The target is the bacterial large ribosomal subunit protein uL22: MEAVAKLRDCPTSPRKMRLVVDLIRGQKVEYALHILKYNPKEASIRLEKLLLSAVANWQAKNEGAAIEESGLIVKEAFVDGGRQLKRLRPAPQGRGHRIRKRSNHVTLVVDSKKDQKES

The starting binder is a nanobody, numbered sequentially along its chain: QVQLAESGGGLVQAGGSLRLSCAASGRTGSLVRMGWFRQAPGKERDFVAGILTIGDYTYYADSVKGRFTITRDNYKNTLYLQMDSLKPEDTAVYYCKGSLFDPRRPGLISVWGQGTLVTVSS

Every structure and outcome here is computed, and none comes from a binding experiment.

## Round 1: S110D

The binder's S110, in CDR3, has no steady contact with the target. Swapping it for aspartate brings a predicted loss, so the starting design remains the template, the best design so far. D110 finds no partner either, though the binder's R33 now packs against target E30. The added negative charge may sit poorly near the target's E118.

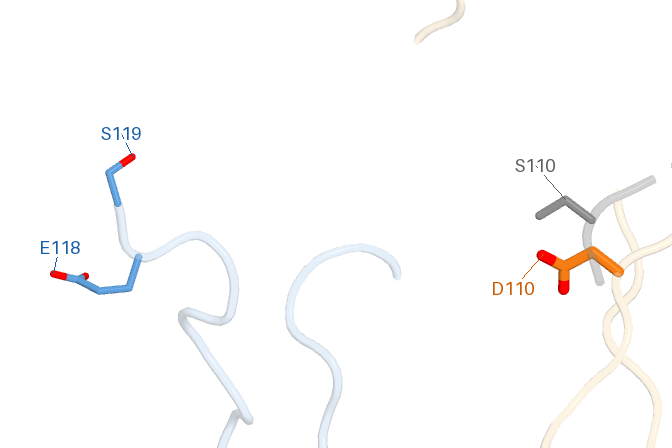
S110D near target E118 and S119, with the old side chain gray, the new one orange and target residues blue. These views use one predicted model apiece and draw its polar contacts as dashes; the text counts only contacts that most of the models share.

## Round 2: L52R/F101Y

In CDR2, the binder's L52 grazes target E30, L33, L52 and V55, while F101 in CDR3 rests against target Y31 and H34. The predicted loss is large, with no reliable binding mode. Arginine probably suits that mostly hydrophobic patch badly, but either swap could be responsible.

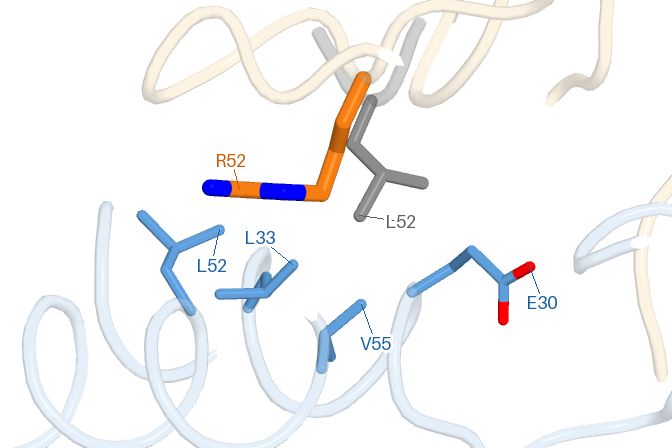
L52R, laid onto the template's pose, with target E30, L33, L52 and V55.

## Round 3: L52I/S99K

The binder's L52 becomes its isomer, and CDR3's S99, which only brushes target E68, becomes lysine. The prediction is essentially unchanged, and the template stays. I52 lightly touches target L33 and V55, while K99 has no lasting partner. Nearby contacts shift, including a new hydrogen bond from binder Y57 to target Q59, without net benefit.

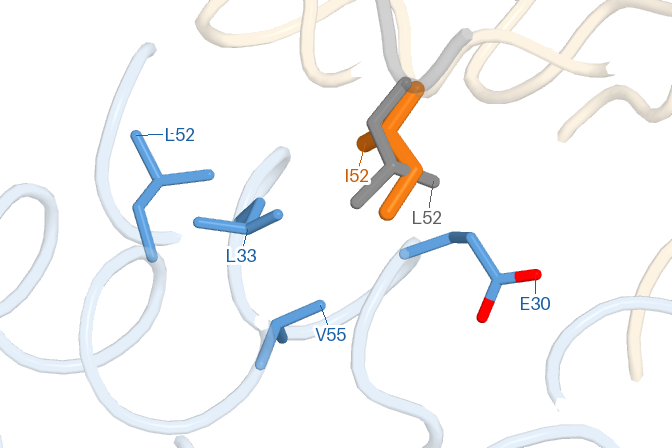
L52I with target E30, L33, L52 and V55.

## Round 4: S110F

Phenylalanine replaces the binder's unengaged S110. A large predicted loss follows, and the complex cannot be placed with confidence. The serine's contacts do not explain this, though the site may lack room for a ring.

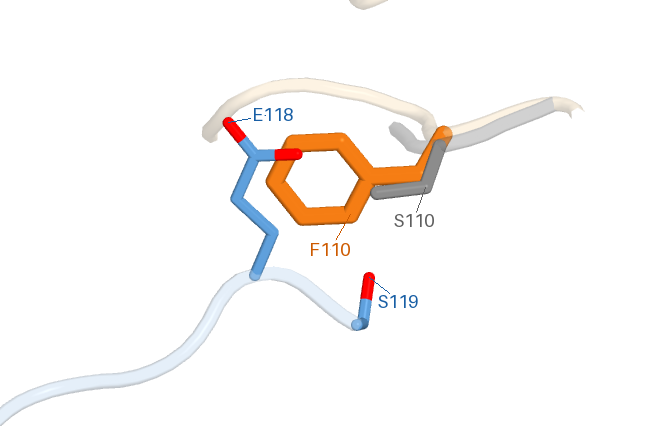
S110F, laid onto the template's pose, near target E118 and S119.

## Round 5: K97V

The binder's K97, in CDR3, forms a salt bridge with target E68. Valine here gives a large predicted loss and no dependable pose. Short and uncharged, it cannot pair with glutamate, which suggests that the bridge is an anchor.

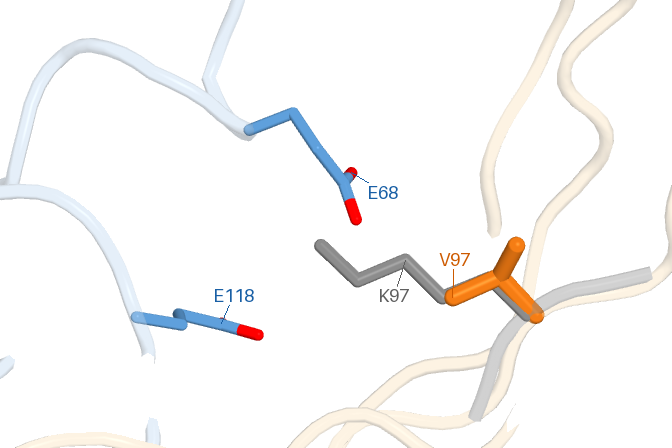
K97V, laid onto the template's pose, with target E68 and E118.

## Round 6: Y57W

Y57, in the binder's CDR2, lies against target V55, A56 and I67. Tryptophan produces a large predicted loss, leaving the binding mode uncertain. Its double ring may be too bulky for this surface.

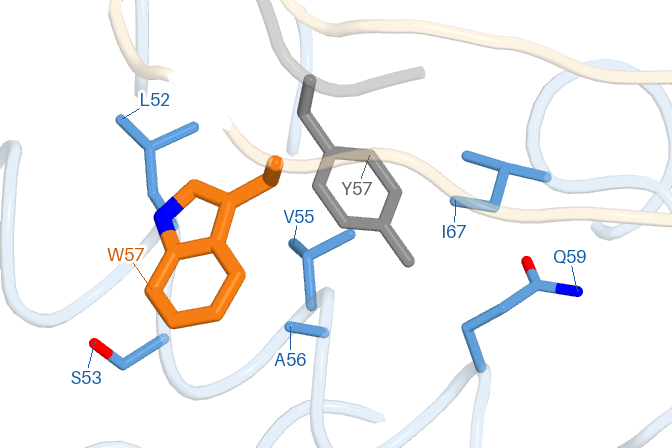
Y57W with target V55, A56, Q59, I67 and their neighbors.

## Round 7: L52V

This swap shortens the binder's L52, which skims the patch around target L33 and V55. The predicted loss is large, and no convincing pose emerges. Leucine only just reaches the patch, so valine probably falls short.

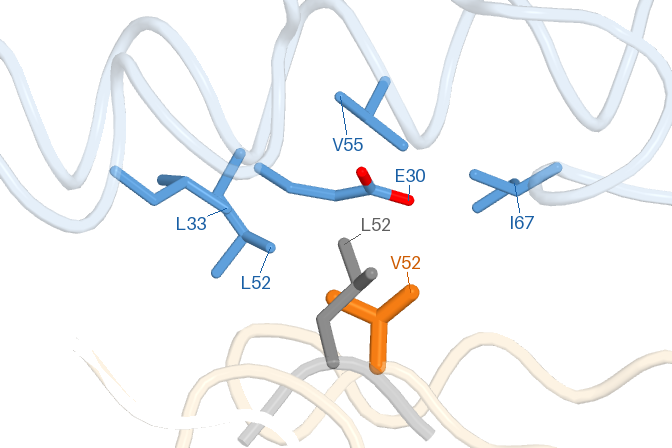
L52V with target E30, L33, L52, V55 and I67.

## Round 8: R33S/S110D

The binder's R33, in CDR1, makes salt bridges to target E30 and E68, while S110 has no steady partner. Together the swaps cause a large predicted loss, with no trustworthy pose. S110D alone cost less, so removing the arginine's bridges likely adds to the damage.

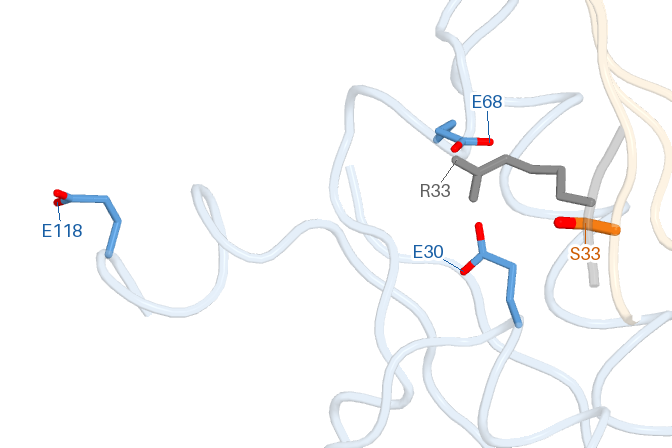
R33S with target E30, E68 and E118.

## Round 9: S99G

Glycine removes the side chain of the binder's S99, which just grazes target E68. The result is a large predicted loss and an unresolved binding mode. So faint a contact hardly accounts for it, but glycine may loosen CDR3.

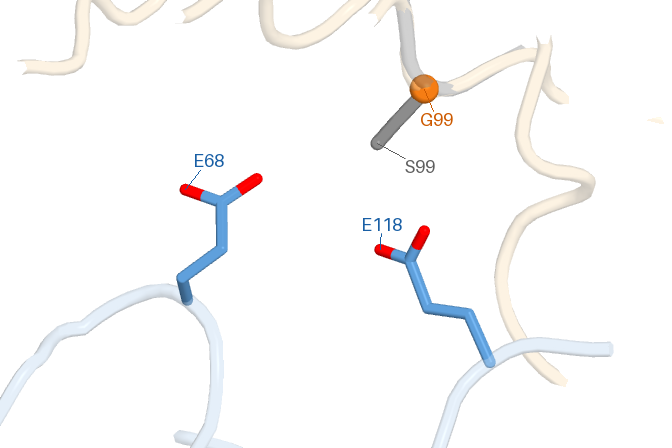
S99G, laid onto the template's pose, with target E68 and E118.

## Round 10: G29D/L52F

The binder's G29, in CDR1, has no steady contact, and its L52 meets the target only lightly. This pair yields a predicted gain and becomes the template. F52 packs against target V29, L33, V55 and I67, although binder Y57 loses I67 and R33 packs less against E68. D29 remains unengaged. The ring filling a hydrophobic patch is the likelier cause, but neither swap is tested alone.

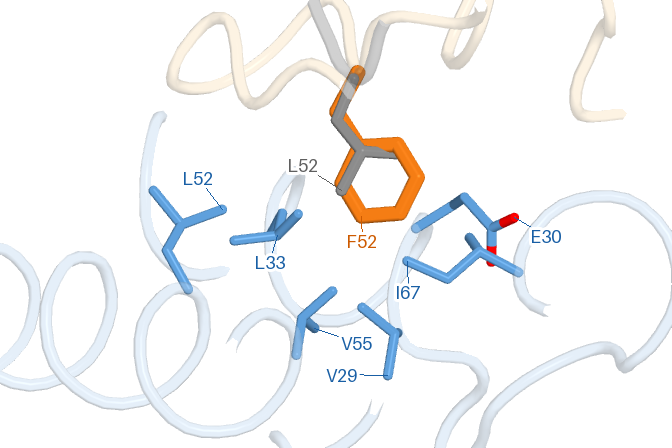
L52F with target V29, E30, L33, L52, V55 and I67.

## Round 11: R33K/S110H

In the new template, binder R33 bridges target E30, E68 and E118. Binder S110 hydrogen-bonds to E118 and, backbone to backbone, to target S119. The swaps bring a predicted loss. K33 keeps the first two bridges, but H110 has no steady contact, and binder positions 33, 97, 99 and 110 all lose E118. New contacts with target H34 and Y38 apparently cannot make up for that network.

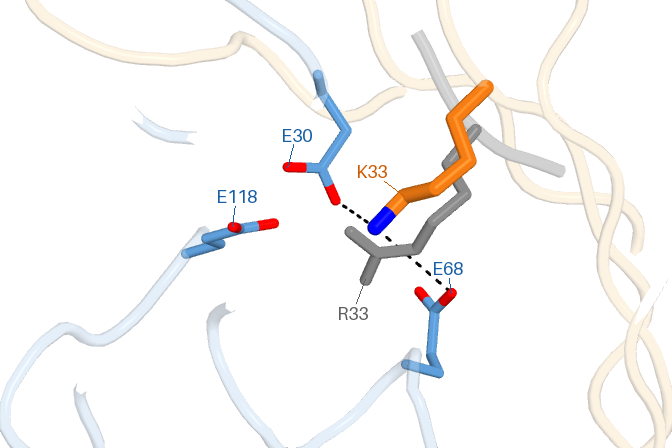
R33K with target E30, E68 and E118.

## Round 12: G55R

The binder's G55, in CDR2, sits just within reach of target E48 and L52. Arginine leads to a large predicted loss, without a credible pose. Although it could in principle pair with E48, the loop may need glycine's small size or backbone freedom.

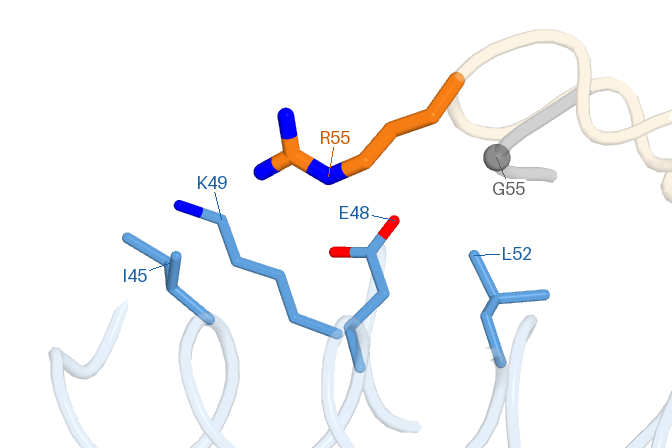
G55R with target I45, E48, K49 and L52.

## Round 13: S99N

The binder's S99 now hydrogen-bonds to target E118. Asparagine registers a predicted loss. N99 merely brushes target E68, and binder R33, K97 and L108 also lose E118. The small hydroxyl seems to help hold that glutamate where several residues can reach it.

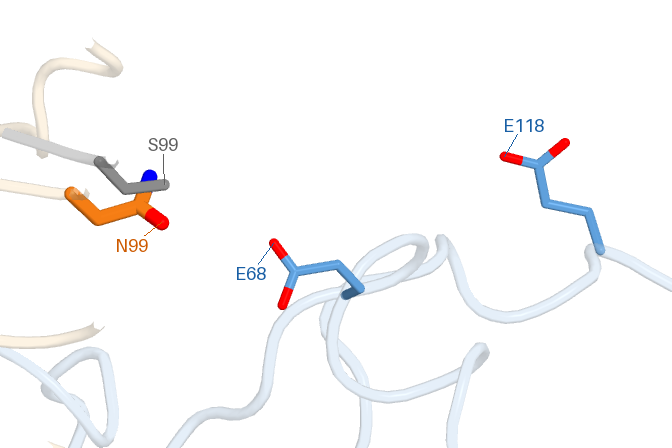
S99N with target E68 and E118.

## Round 14: Y57F

Binder Y57, packed against target V55 and A56, gives up its hydroxyl. A predicted gain makes this the template. F57 keeps both contacts and adds target Q59 and I67. Given the tryptophan result, a single, nonpolar ring appears to fit this surface best.

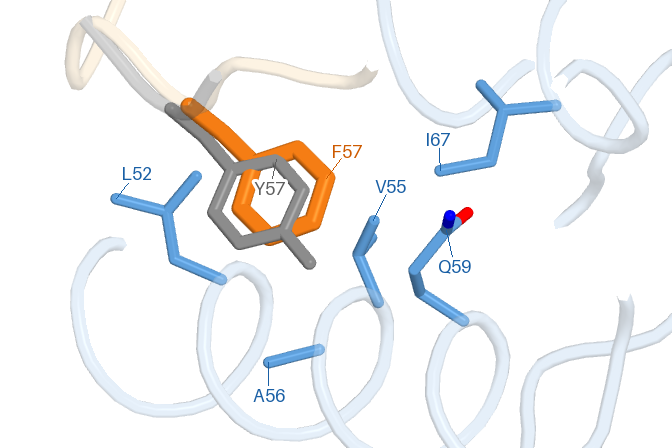
Y57F with target L52, V55, A56, Q59 and I67.

## Round 15: F52Y/I54S

In CDR2, binder F52 contacts target E30, L33, V55 and I67, and I54 lies against target L33, K37 and E48. The pair incurs a large predicted loss. Y52 packs on target V29, E30, L33 and L52 but leaves V55 and I67, while S54 retains only a hydrogen bond to E48. Trading hydrophobic packing for polar groups is the probable cost, though the swaps' shares are unknown.

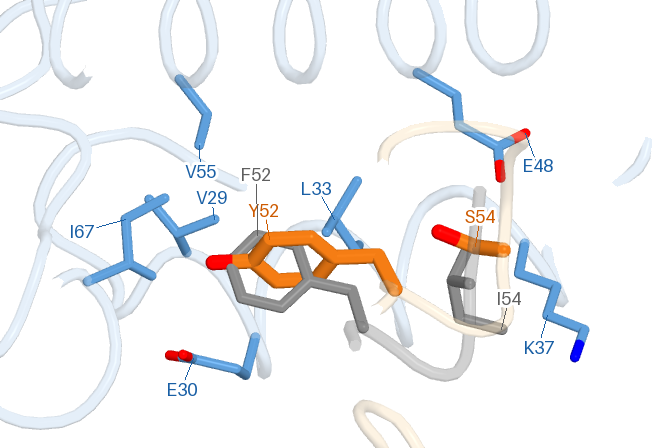
F52Y/I54S with target V29, E30, L33, K37, E48, V55 and I67.

## Round 16: I54H/K97N

Binder I54 packs against target L33, K37 and E48, and K97 bridges target E68 and E118. Replacing both means a large predicted loss and no well-defined complex. Losing the lysine's charge could suffice, as K97V suggests, so histidine's own effect is unclear.

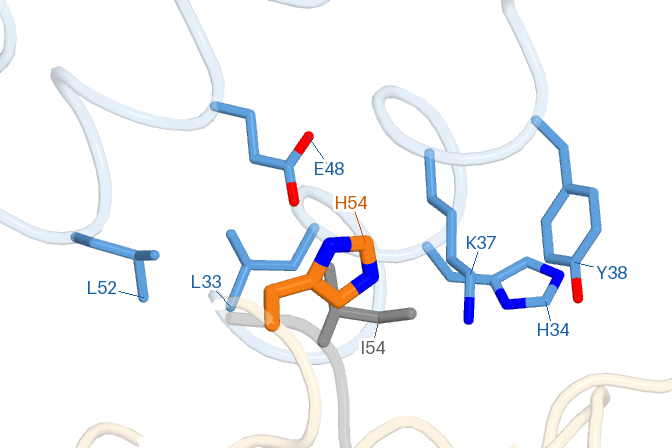
I54H with target L33, H34, K37, Y38, E48 and L52.

## Round 17: G55R

This swap returns on the current template, where binder G55 still skims target E48 and L52. Again the predicted loss is large and the pose unreliable. The F57 now nearby evidently does not help the loop accommodate arginine.

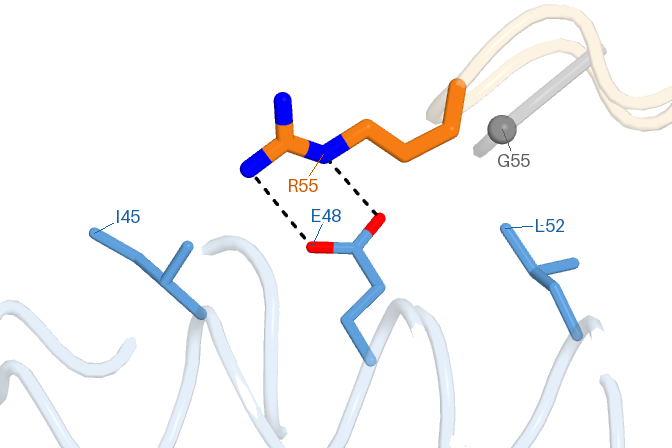
G55R with target I45, E48 and L52.

## Round 18: V32L

The binder's V32, in CDR1, packs against target E30. Leucine delivers a predicted gain and is carried forward. L32 keeps E30 and reaches target Y31 and H34. Elsewhere, binder Y59 picks up target G64 while F57 loses I67. The longer side chain probably helps by covering more of the target's helix.

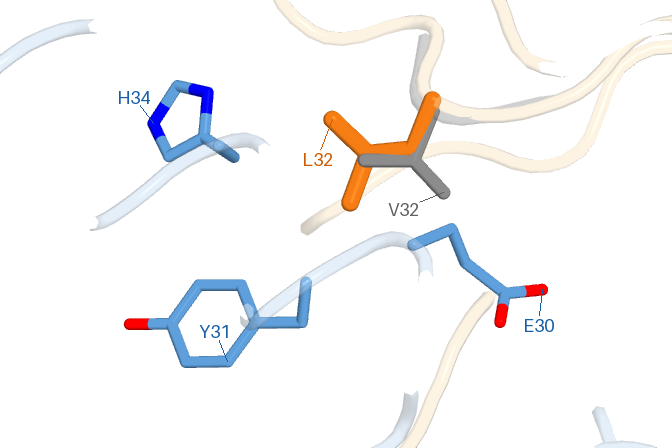
V32L with target E30, Y31 and H34.

## What uL22 wants from a binder

The best design carries G29D/V32L/L52F/Y57F, with a large predicted gain over the start and a confidently modelled interface: QVQLAESGGGLVQAGGSLRLSCAASGRTDSLLRMGWFRQAPGKERDFVAGIFTIGDFTYYADSVKGRFTITRDNYKNTLYLQMDSLKPEDTAVYYCKGSLFDPRRPGLISVWGQGTLVTVSS

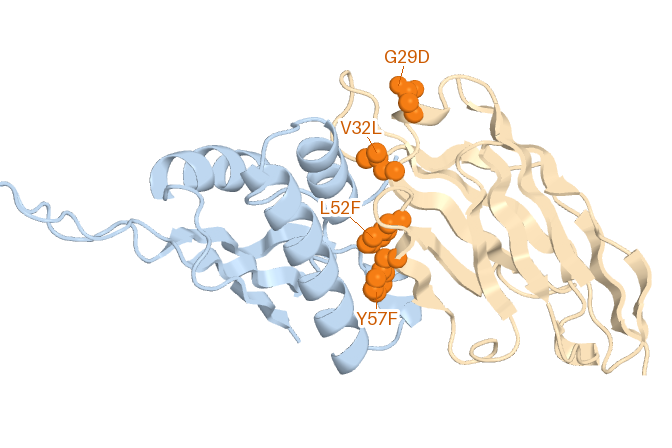
The final complex, with the target pale blue, the binder pale orange and the changed side chains as orange spheres.

The predictions favor close nonpolar packing on the target's helices. Binder F52 covers target V29, L33, V55 and I67, and binder F57 covers V55, A56 and Q59. Aliphatic side chains suit binder positions 32 and 54, on the stretch from target E30 to K37. Binder F37, F47, Y59, F101 and L108 add further packing, though none is varied alone, and D29 has no demonstrated role.

They also favor positive charge facing the target's glutamates: binder R33 for E30, E68 and E118, and K97 for the last two. Serines at binder positions 99 and 110 complete the network around E118.

The models argue against removing those positive charges, putting bulk or negative charge at binder position 110, and introducing glycine at 99, valine at 52, arginine at 55 or tryptophan at 57. Polar replacements at 52 and 54 also look unfavorable, although they are only tried alongside other swaps.